# Editing a Nanobody Against a PAC Domain-Containing Protein

The target is a PAC domain-containing protein, or possibly one domain of it: MDILDKYIKFLDFLVEFLGKDTEVVLQDFRNGFDHSVVYIKNNLSGRKKGAPATDFVMDVFKSKIYLHKDYIVNYRTKSLNGMQLYSSSFFIKENNKLIGMICLNTDKSKILKLKNLFEASLKIIDEETTIEYIDDDEELVKETFFSNSENLIDAVILEETQGKDISKYPLTKDEKVAIVRSLYQKEFFNLKNSIEKLANVFSMSEVSIYKYIQQVKSEQ

The starting binder is a nanobody, numbered sequentially along its chain: EVQLVESGGGLVQAGGSLRLSCAASGFIFRSSQMGWYRQAPGKQRVVVASIIGEEYTYYSNSVKGRFTISRDNAKNTVYLQMNSLKPEDTAVYYCAKLGPLITDDGVILYEYWGQGTQVTVSS

Predicted structure:
């Protein structure tokens, strides 16, 4: 029995367990990358059985990340029609060679809409329950409670730009670097999705935010 | 370093044609997922077309039959042929490398965008 055939019944089980919002893919790399998809159910990506490997697979081989990890979970991908998916990969190895990969691609759009509704509701609750003490200007800032990482970003922007309204006055490069430096010192980039969140606030790509982080790192 | 450089934008009259080009570097291009997005004034950036490898293409309903995405893997270039242009096609058009990047230190980054190229369709 072929080593990858052992996974087929397990993948059928995962397909039923995970439901229609999760695409399940098995890739076989032993005969090259041009037709590596040998199993696909609950298609969300727009790919078909016999599809080629993606550039992510090529990055996995180039980086050799599979020598240090057996899987990676919850990274973002996009389907062919532009829908954002949350993806996880399990590396199938034989004698430290990557011979296959199980990929799970999940549509979380419904749960993210629900999360956004609850976050809006919590913001209203926080505003109704915020306590303000007016001893001096520093006490007012210190008594504001933050409910998410976007509030931390906003606080750092106010601090580093002395209250600039970024909706009217765009941040300069020097201001962006200063904000990234402050967030770096606060361990902000250890938080889940921190690069994505700052990229959205700055209206920049994640690669551009990563470059700023590397610049700040090199200053240490 | 990932770089995406768009060209080919400009002013054109309704019914005309333009061909956008995007020169790519800094990643494995042949198997990549590439796309064209556009952002009209005051609106969100939306997908126009995308391509995975050489065979899998997608077009938004507003451009089907008029626009064609293609790639030349020898030149690391993706194209958008835009025919039968309408005033509502006026936007900044962005080339994008879609899908994740794994950095040398194992960080997984999401998609990269070019600087954009302006397309203006006059009536």
């Amino acid at each position: 029995m072929d080593i990858l055939d052992k996974y087929i019944k397990f993948l059928d089980f995962l397909v039923e367990f995970l439901g229609k919002d999760t695409e399940v893919v098995l890739q076989d790399f032993r005969n090259g990358f041009d037709h590596s998809v040998v199993y696909i159910k609950n298609n969300l990506s727009g790919r078909k059985k016999g599809a080629p490997a993606t550039d992510f697979v090529m990055d996995v081989f180039k980086s050799k990340i599979y020598l240090h990890k057996d899987y990676i979970v919850n990274y973002r991908t996009k389907s062919l029609n532009g829908m954002q998916l949350y993806s996880s990969s399990f590396f199938i190895k034989e004698n430290n060679k990557l011979i296959g990969m199980i990929c799970l691609n999940t549509d979380k759009s419904k749960i993210l809409k629900l999360k956004n509704l609850f976050e809006a509701s919590l913001k209203i609750i926080d505003e109704e329950t915020t306590i303000e003490y007016i001893d001096d200007d520093e006490e007012l800032v210190k008594e504001t409670f933050f409910s998410n990482s976007e509030n931390l970003i906003d606080a750092v922007i106010l601090e580093e730009t002395q209250g600039k309204d970024i909706s009217k006055y765009p941040l300069t490069k020097d201001e962006k670097v200063a904000i990234v430096r402050s967030l770096y010192q606060k361990e902000f980039f250890n938080l889940k999705n921190s690069i994505e969140k700052l990229a959205n606030v700055f209206s920049m790509s994640e690669v551009s935010i990563y470059k700023y982080i590397q610049q700040v790192k090199s200053e240490q | 370093e990932v770089q995406l450089v768009e060209s080919g934008g400009g002013l054109v009259q309704a019914g005309g044609s333009l061909r956008l080009s995007c020169a790519a570097s800094g990643f494995i291009f042949r198997s990549s997922q590439m796309g064209w997005y556009r952002q009209a004034p005051g609106k969100q950036r939306v997908v126009v077309a995308s391509i995975i490898g050489e065979e899998y293409t997608y077009y938004s309903n507003s451009v089907k039959g008029r626009f064609t995405i293609s790639r030349d893997n020898a030149k690391n270039t993706v194209y958008l042929q835009m025919n039968s242009l309408k005033p509502e096609d006026t936007a900044v058009y962005y080339c994008a490398k879609l899908g994740p990047l794994i950095t040398d230190d194992g960080v997984i980054l999401y998609e990269y965008w070019g600087q954009g190229t302006q397309v203006t369709v006059s009536s």

Every structure and binding outcome described here is computed rather than measured.

## Step 1: Ser31

The first edit puts tyrosine in place of Ser31 in the binder's CDR1. The serine rests against target Thr54 and hydrogen-bonds to the backbone of Asp55. The variant ranks better and becomes the working design.

Tyr31 keeps the backbone-to-backbone bond with target Asp55, hydrogen-bonds to Asp34, and packs against Phe33, Asp34, Pro52, Ala53, Thr54 and Met58. Its ring probably helps by covering surface that serine cannot reach.

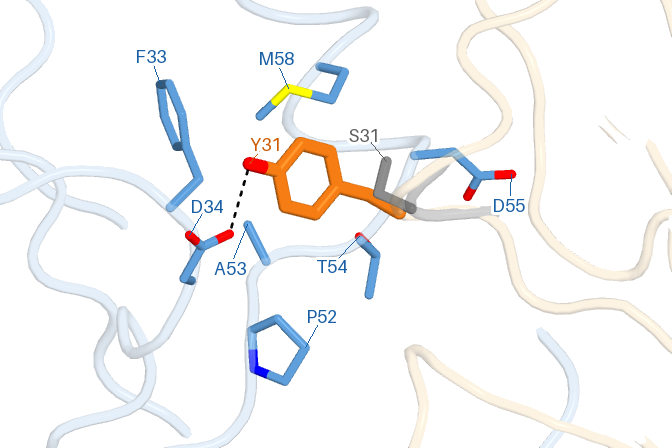
Tyrosine (orange) in place of Ser31 (gray), with target residues in blue, including Phe33, Asp34, Asp55 and Met58. Dashes in these pictures mark polar contacts in a single prediction; the text follows the consensus of the predictions, so the two can differ.

## Step 2: Arg30

Next comes proline in place of Arg30, a CDR1 residue that forms a salt bridge with target Asp34. The ranking is essentially unchanged, and arginine stays. Pro30 makes no lasting contact with the target, which suggests that the bridge contributes little.

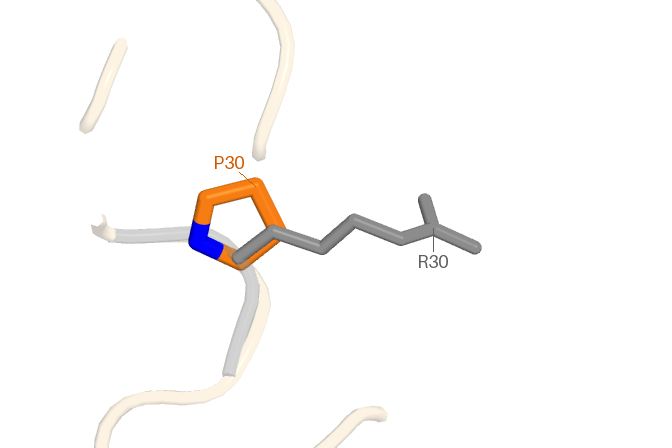
Proline in place of Arg30, superimposed, with no target residue close enough to show.

## Step 3: Tyr56

In CDR2, arginine is tried in place of Tyr56, which lies against target Arg47, Lys48, Ala51 and Leu80. The edit is computed to be unfavorable and is dropped.

Arg56 touches target Ser45, Gly46, Arg47 and Leu80 and hydrogen-bonds to the Ser45 backbone, but its positive charge sits near that of Arg47. Lost aromatic packing is a likely cost, perhaps compounded by repulsion.

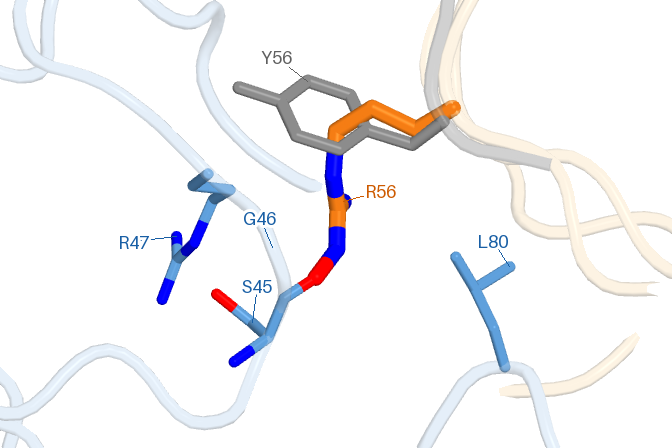
Arginine in place of Tyr56, beside target Ser45, Gly46, Arg47 and Leu80.

## Step 4: Leu98

This step puts arginine in place of Leu98, a CDR3 residue that only grazes target Lys78. The variant ranks far worse, so leucine remains.

No reliable pose emerges, so there are no new contacts to interpret. Arginine may be repelled by the target lysine, or leucine may help shape CDR3.

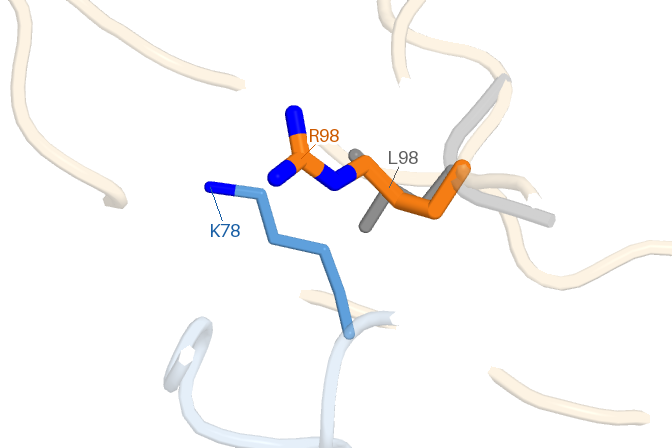
Arginine in place of Leu98, laid onto the working design's pose near target Lys78.

## Step 5: Asp104

Leucine goes in place of Asp104, a CDR3 residue with no consistent target contact. The edit is expected to enhance affinity and joins Tyr31 in the working design.

Leu104 has no stable partner either, so its own contacts do not explain the gain. The pose shifts, however: binder Gln33, Ile102 and Val107 gain packing against target Leu80, Ile65 and Ile72, respectively, while some contacts with target Pro52, Tyr75 and Arg76 lapse. Removing the charge may let the loop settle differently.

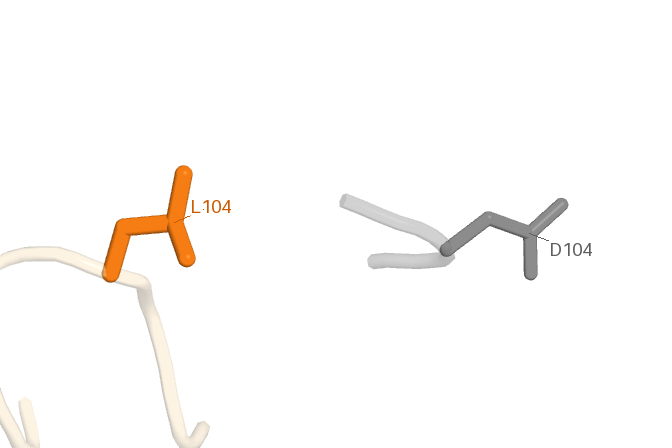
Leucine in place of Asp104, superimposed, with no target residue close enough to show.

## Step 6: Glu111

The edit here is leucine in place of Glu111 in CDR3. The glutamate forms a salt bridge with target Lys78 in the starting design, though it only brushes that residue in the working design. The variant underperforms in silico and is set aside.

Leu111 packs against the lysine, and the pose moves, trading contacts elsewhere. The negative charge may be useful even when the pairing is loose.

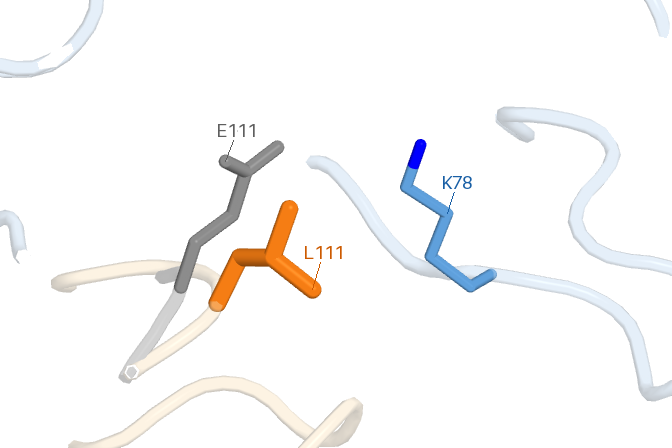
Leucine in place of Glu111, next to target Lys78.

## Step 7: Ser50

Glutamine is placed in CDR2 in place of Ser50, which touches target Leu80 and hydrogen-bonds to its backbone. This variant is predicted to bind more weakly, and serine is retained.

Gln50 still touches Leu80 but loses the hydrogen bond. The pose shifts, and binder Gln33 no longer packs against that leucine. Glutamine is polar, but probably too long to make serine's bond.

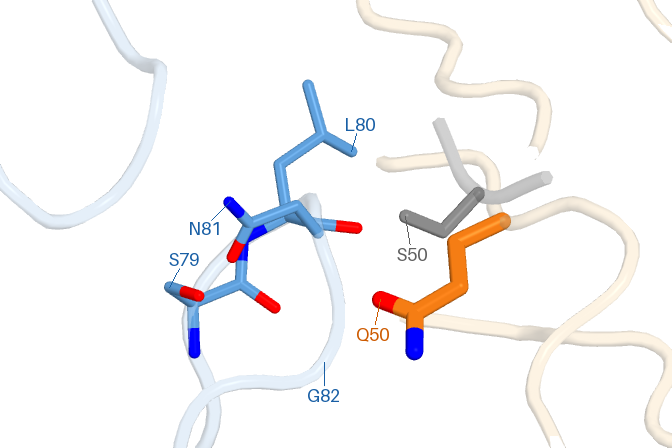
Glutamine in place of Ser50, beside target Ser79, Leu80, Asn81 and Gly82.

## Step 8: Ile102

Serine is tried in place of Ile102 in CDR3. The isoleucine lies against target Phe56, Asp59, Val60, Ser63 and Ile65, and its backbone hydrogen-bonds to Asp59. The edit is expected to reduce affinity sharply and is rejected.

In a shifted pose, Ser102 packs against only Phe56 and Asp59, with a hydrogen bond to the latter's backbone. A small polar group apparently cannot replace a branched hydrocarbon on this largely nonpolar, helical patch.

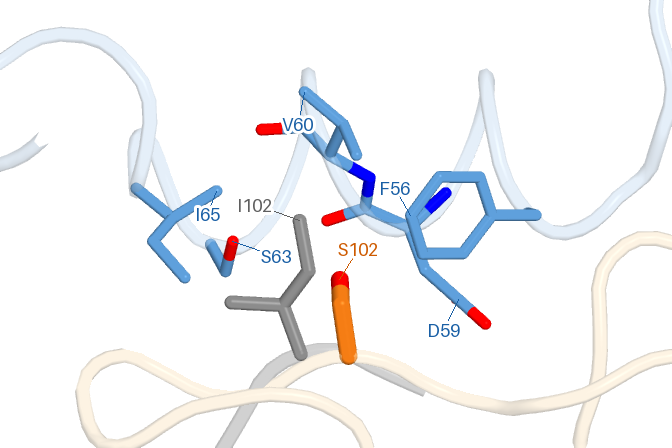
Serine in place of Ile102, with target Phe56, Asp59, Val60, Ser63 and Ile65.

## Step 9: Glu111

Now isoleucine goes in place of Glu111, which makes only glancing contact with target Lys78. The variant ranks worse, and glutamate stays.

Ile111 packs against the lysine, while binder Ile102 loses its backbone bond to target Asp59. As with leucine, nonpolar contact seems a poor exchange for a complementary charge.

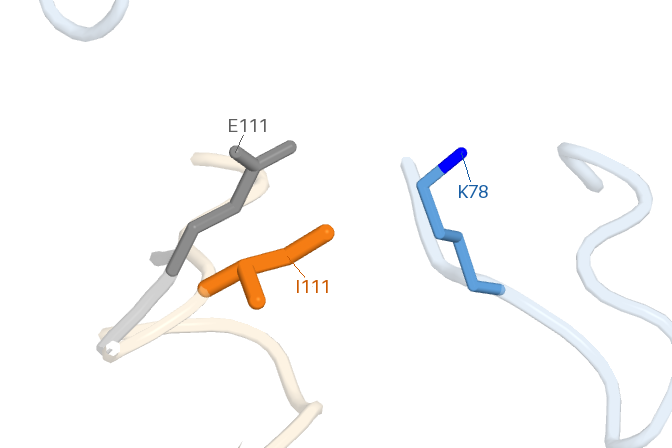
Isoleucine in place of Glu111, next to target Lys78.

## Step 10: Leu109

This edit puts glutamine in place of Leu109, a CDR3 residue lying across target Arg76, Thr77 and Lys78. It is computed to be unfavorable and is not kept.

Gln109 has no persistent target contact, and the pose changes. Leucine probably suits this strand because even charged and polar residues offer hydrocarbon portions to pack against.

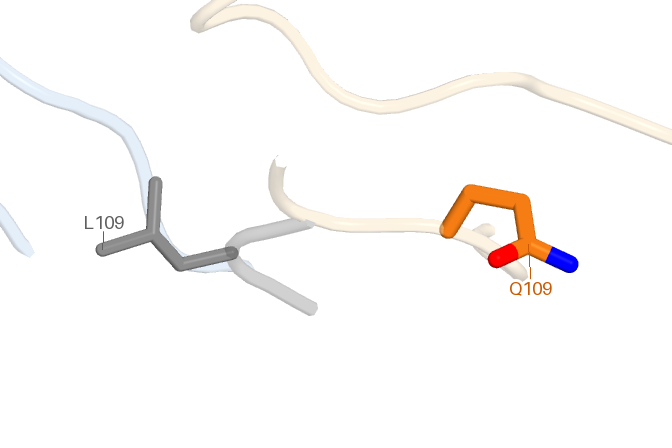
Glutamine in place of Leu109, superimposed, with no target residue close enough to show.

## Step 11: Pro100

Tyrosine goes in place of Pro100, which sits in CDR3 against target Phe56, Tyr75 and Thr77. The variant is predicted to bind much more tightly and becomes the working design.

Tyr100 packs against target Asp55, Phe56, Asp59 and Thr77, and its backbone hydrogen-bonds to Asp59, a bond that binder Ile102 gives up. Among other adjustments, binder Gln33 gains a backbone bond to target Asp55, and binder Leu104 reaches target Ile65. The ring may fill the space between helix and strand, while removing proline frees a backbone NH for bonding. This edit cannot separate the two effects.

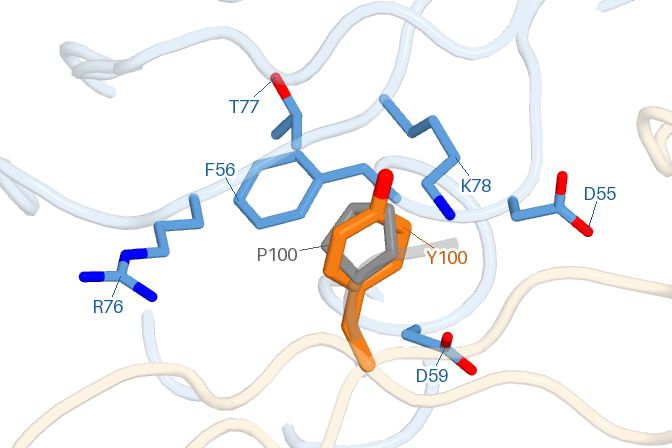
Tyrosine in place of Pro100, with target residues including Asp55, Phe56, Asp59 and Thr77.

## Step 12: Ser50

Phenylalanine is tried in place of Ser50, which still touches target Leu80 and bonds to its backbone. The variant underperforms in silico and is discarded.

Phe50 packs against target Leu80 and Gly82 without the hydrogen bond, and binder Gln33 loses its hold on target Ser79 and Leu80. The ring likely crowds this polar network.

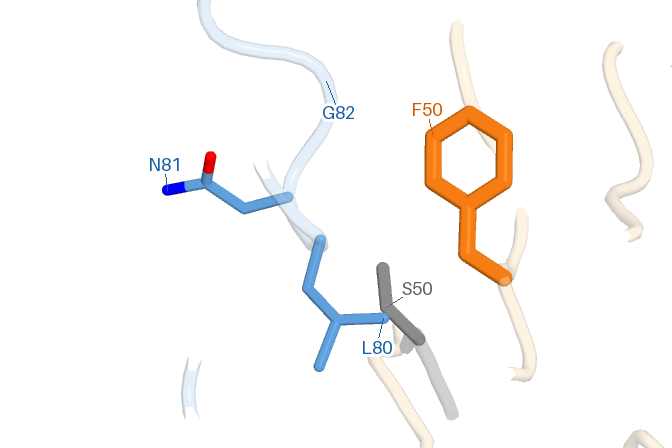
Phenylalanine in place of Ser50, beside target Leu80, Asn81 and Gly82.

## Step 13: Tyr110

Next is lysine in place of Tyr110, a CDR3 residue with no regular target partner in the working design. The edit is computed to be neutral, and tyrosine remains. Lys110 also finds no lasting contact, which probably explains the tolerance.

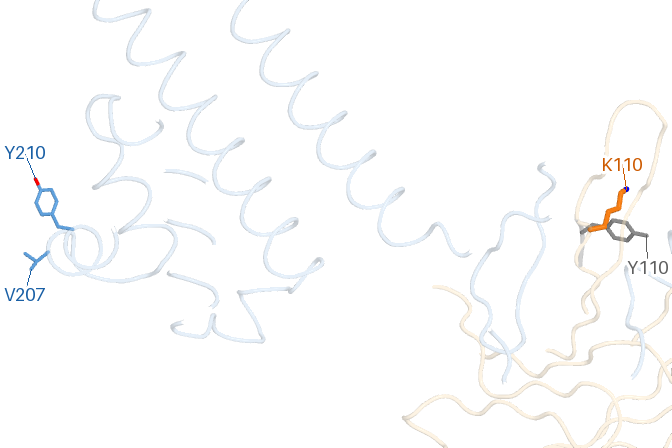
Lysine in place of Tyr110, with target Val207 and Tyr210.

## Step 14: Tyr56

Glutamate goes in place of Tyr56, whose ring now rests on target Arg47, Lys48, Ala51 and Pro52. The edit is expected to reduce affinity and is dropped.

Glu56 hydrogen-bonds to the backbone of target Lys48 but packs against only Arg47 and Ala51. Since side chains of either charge rank below tyrosine, broad ring packing seems to matter more than charge here.

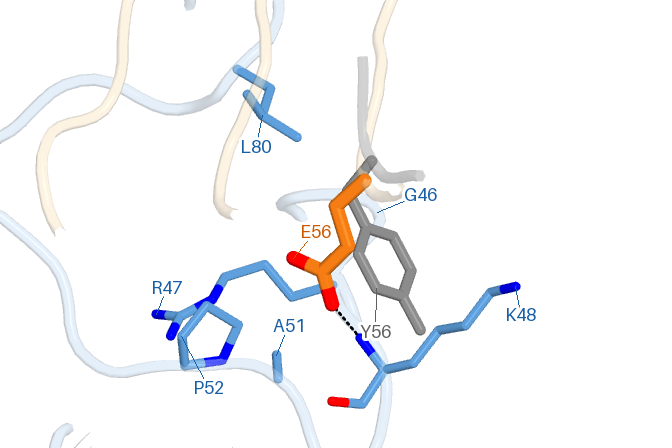
Glutamate in place of Tyr56, with target residues including Arg47, Lys48, Ala51 and Pro52.

## Step 15: Tyr31

This step puts phenylalanine in place of Tyr31, which now packs against target Phe33, Asp34 and Met58 and hydrogen-bonds to Asp34 and the Asp55 backbone. The two designs rank about equally, so tyrosine stays.

Phe31 preserves the packing and the backbone bond but loses the bond to Asp34. The gain in step 1 therefore probably comes from the ring more than the hydroxyl.

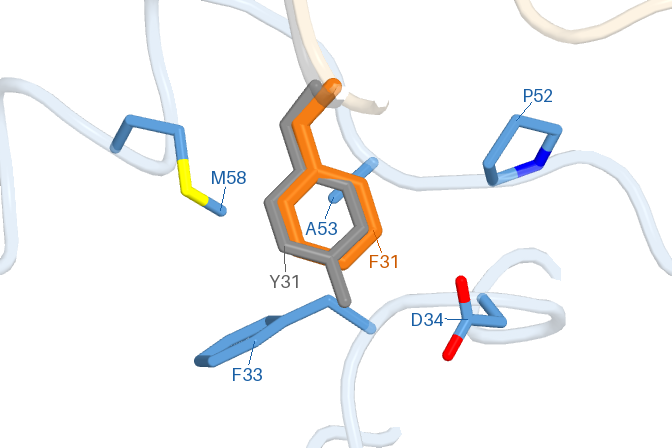
Phenylalanine in place of Tyr31, with target residues including Phe33, Asp34 and Met58.

## Step 16: Ser50

Tyrosine is tried in place of Ser50, the hydrogen-bond partner of the target's Leu80 backbone. The edit is computed to be strongly unfavorable and is rejected.

Tyr50 touches target Leu80, Asn81 and Gly82, but serine's bond disappears, as does the one from binder Gln33 to target Ser79. Every larger residue tried here loses serine's bond, suggesting a tight site. The contacts do not show why tyrosine costs so much.

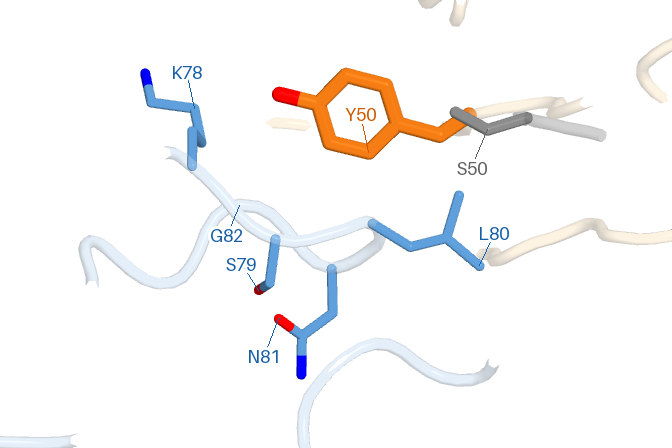
Tyrosine in place of Ser50, beside the target stretch from Lys78 to Gly82.

## Step 17: Ile28

Methionine goes in place of Ile28, a CDR1 residue that just skims target Met58. Predicted binding is about the same, and isoleucine is kept. Met28 makes equally marginal contact, as might be expected at the rim of an interface.

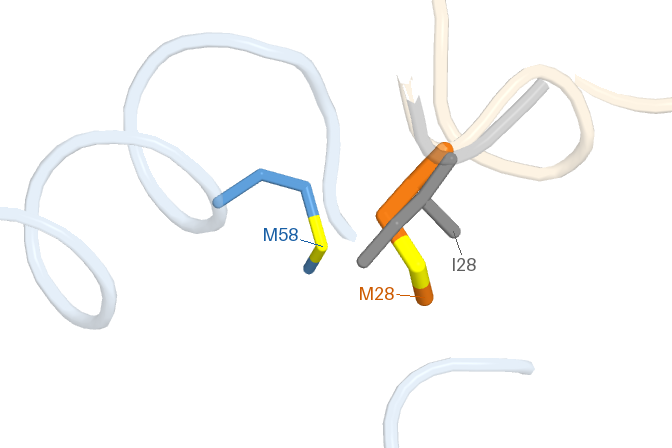
Methionine in place of Ile28, near target Met58.

## The resulting design

The best design of the series comes from step 11 and carries Tyr31, Tyr100 and Leu104. It ranks far better than the start, and its interface is predicted with confidence.

Its sequence is: EVQLVESGGGLVQAGGSLRLSCAASGFIFRYSQMGWYRQAPGKQRVVVASIIGEEYTYYSNSVKGRFTISRDNAKNTVYLQMNSLKPEDTAVYYCAKLGYLITLDGVILYEYWGQGTQVTVSS

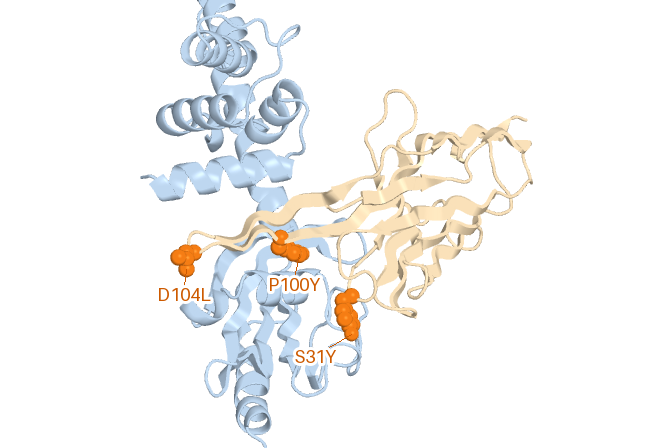
The whole final complex, with the target pale blue, the binder pale orange, and side chains that differ from the start as orange spheres.

## What this target wants from a binder

The predictions favor aromatic rings at binder positions 31, 56 and 100, and hydrophobic side chains at 102, against the target's helical patch, and 109, against its strand. They also prefer leucine to aspartate at 104, which in the final model meets target Ile65, His68 and Lys69.

Among polar residues, they favor a small hydrogen-bonding serine at binder position 50, beside target Leu80, and glutamate at 111, opposite target Lys78. Binder positions 28, 30 and 110 each tolerate the one edit tried.

The edits to avoid, by these predictions, are bulk at 50, either charge at 56, arginine at 98, polar replacements at 102 or 109, and nonpolar ones at 111.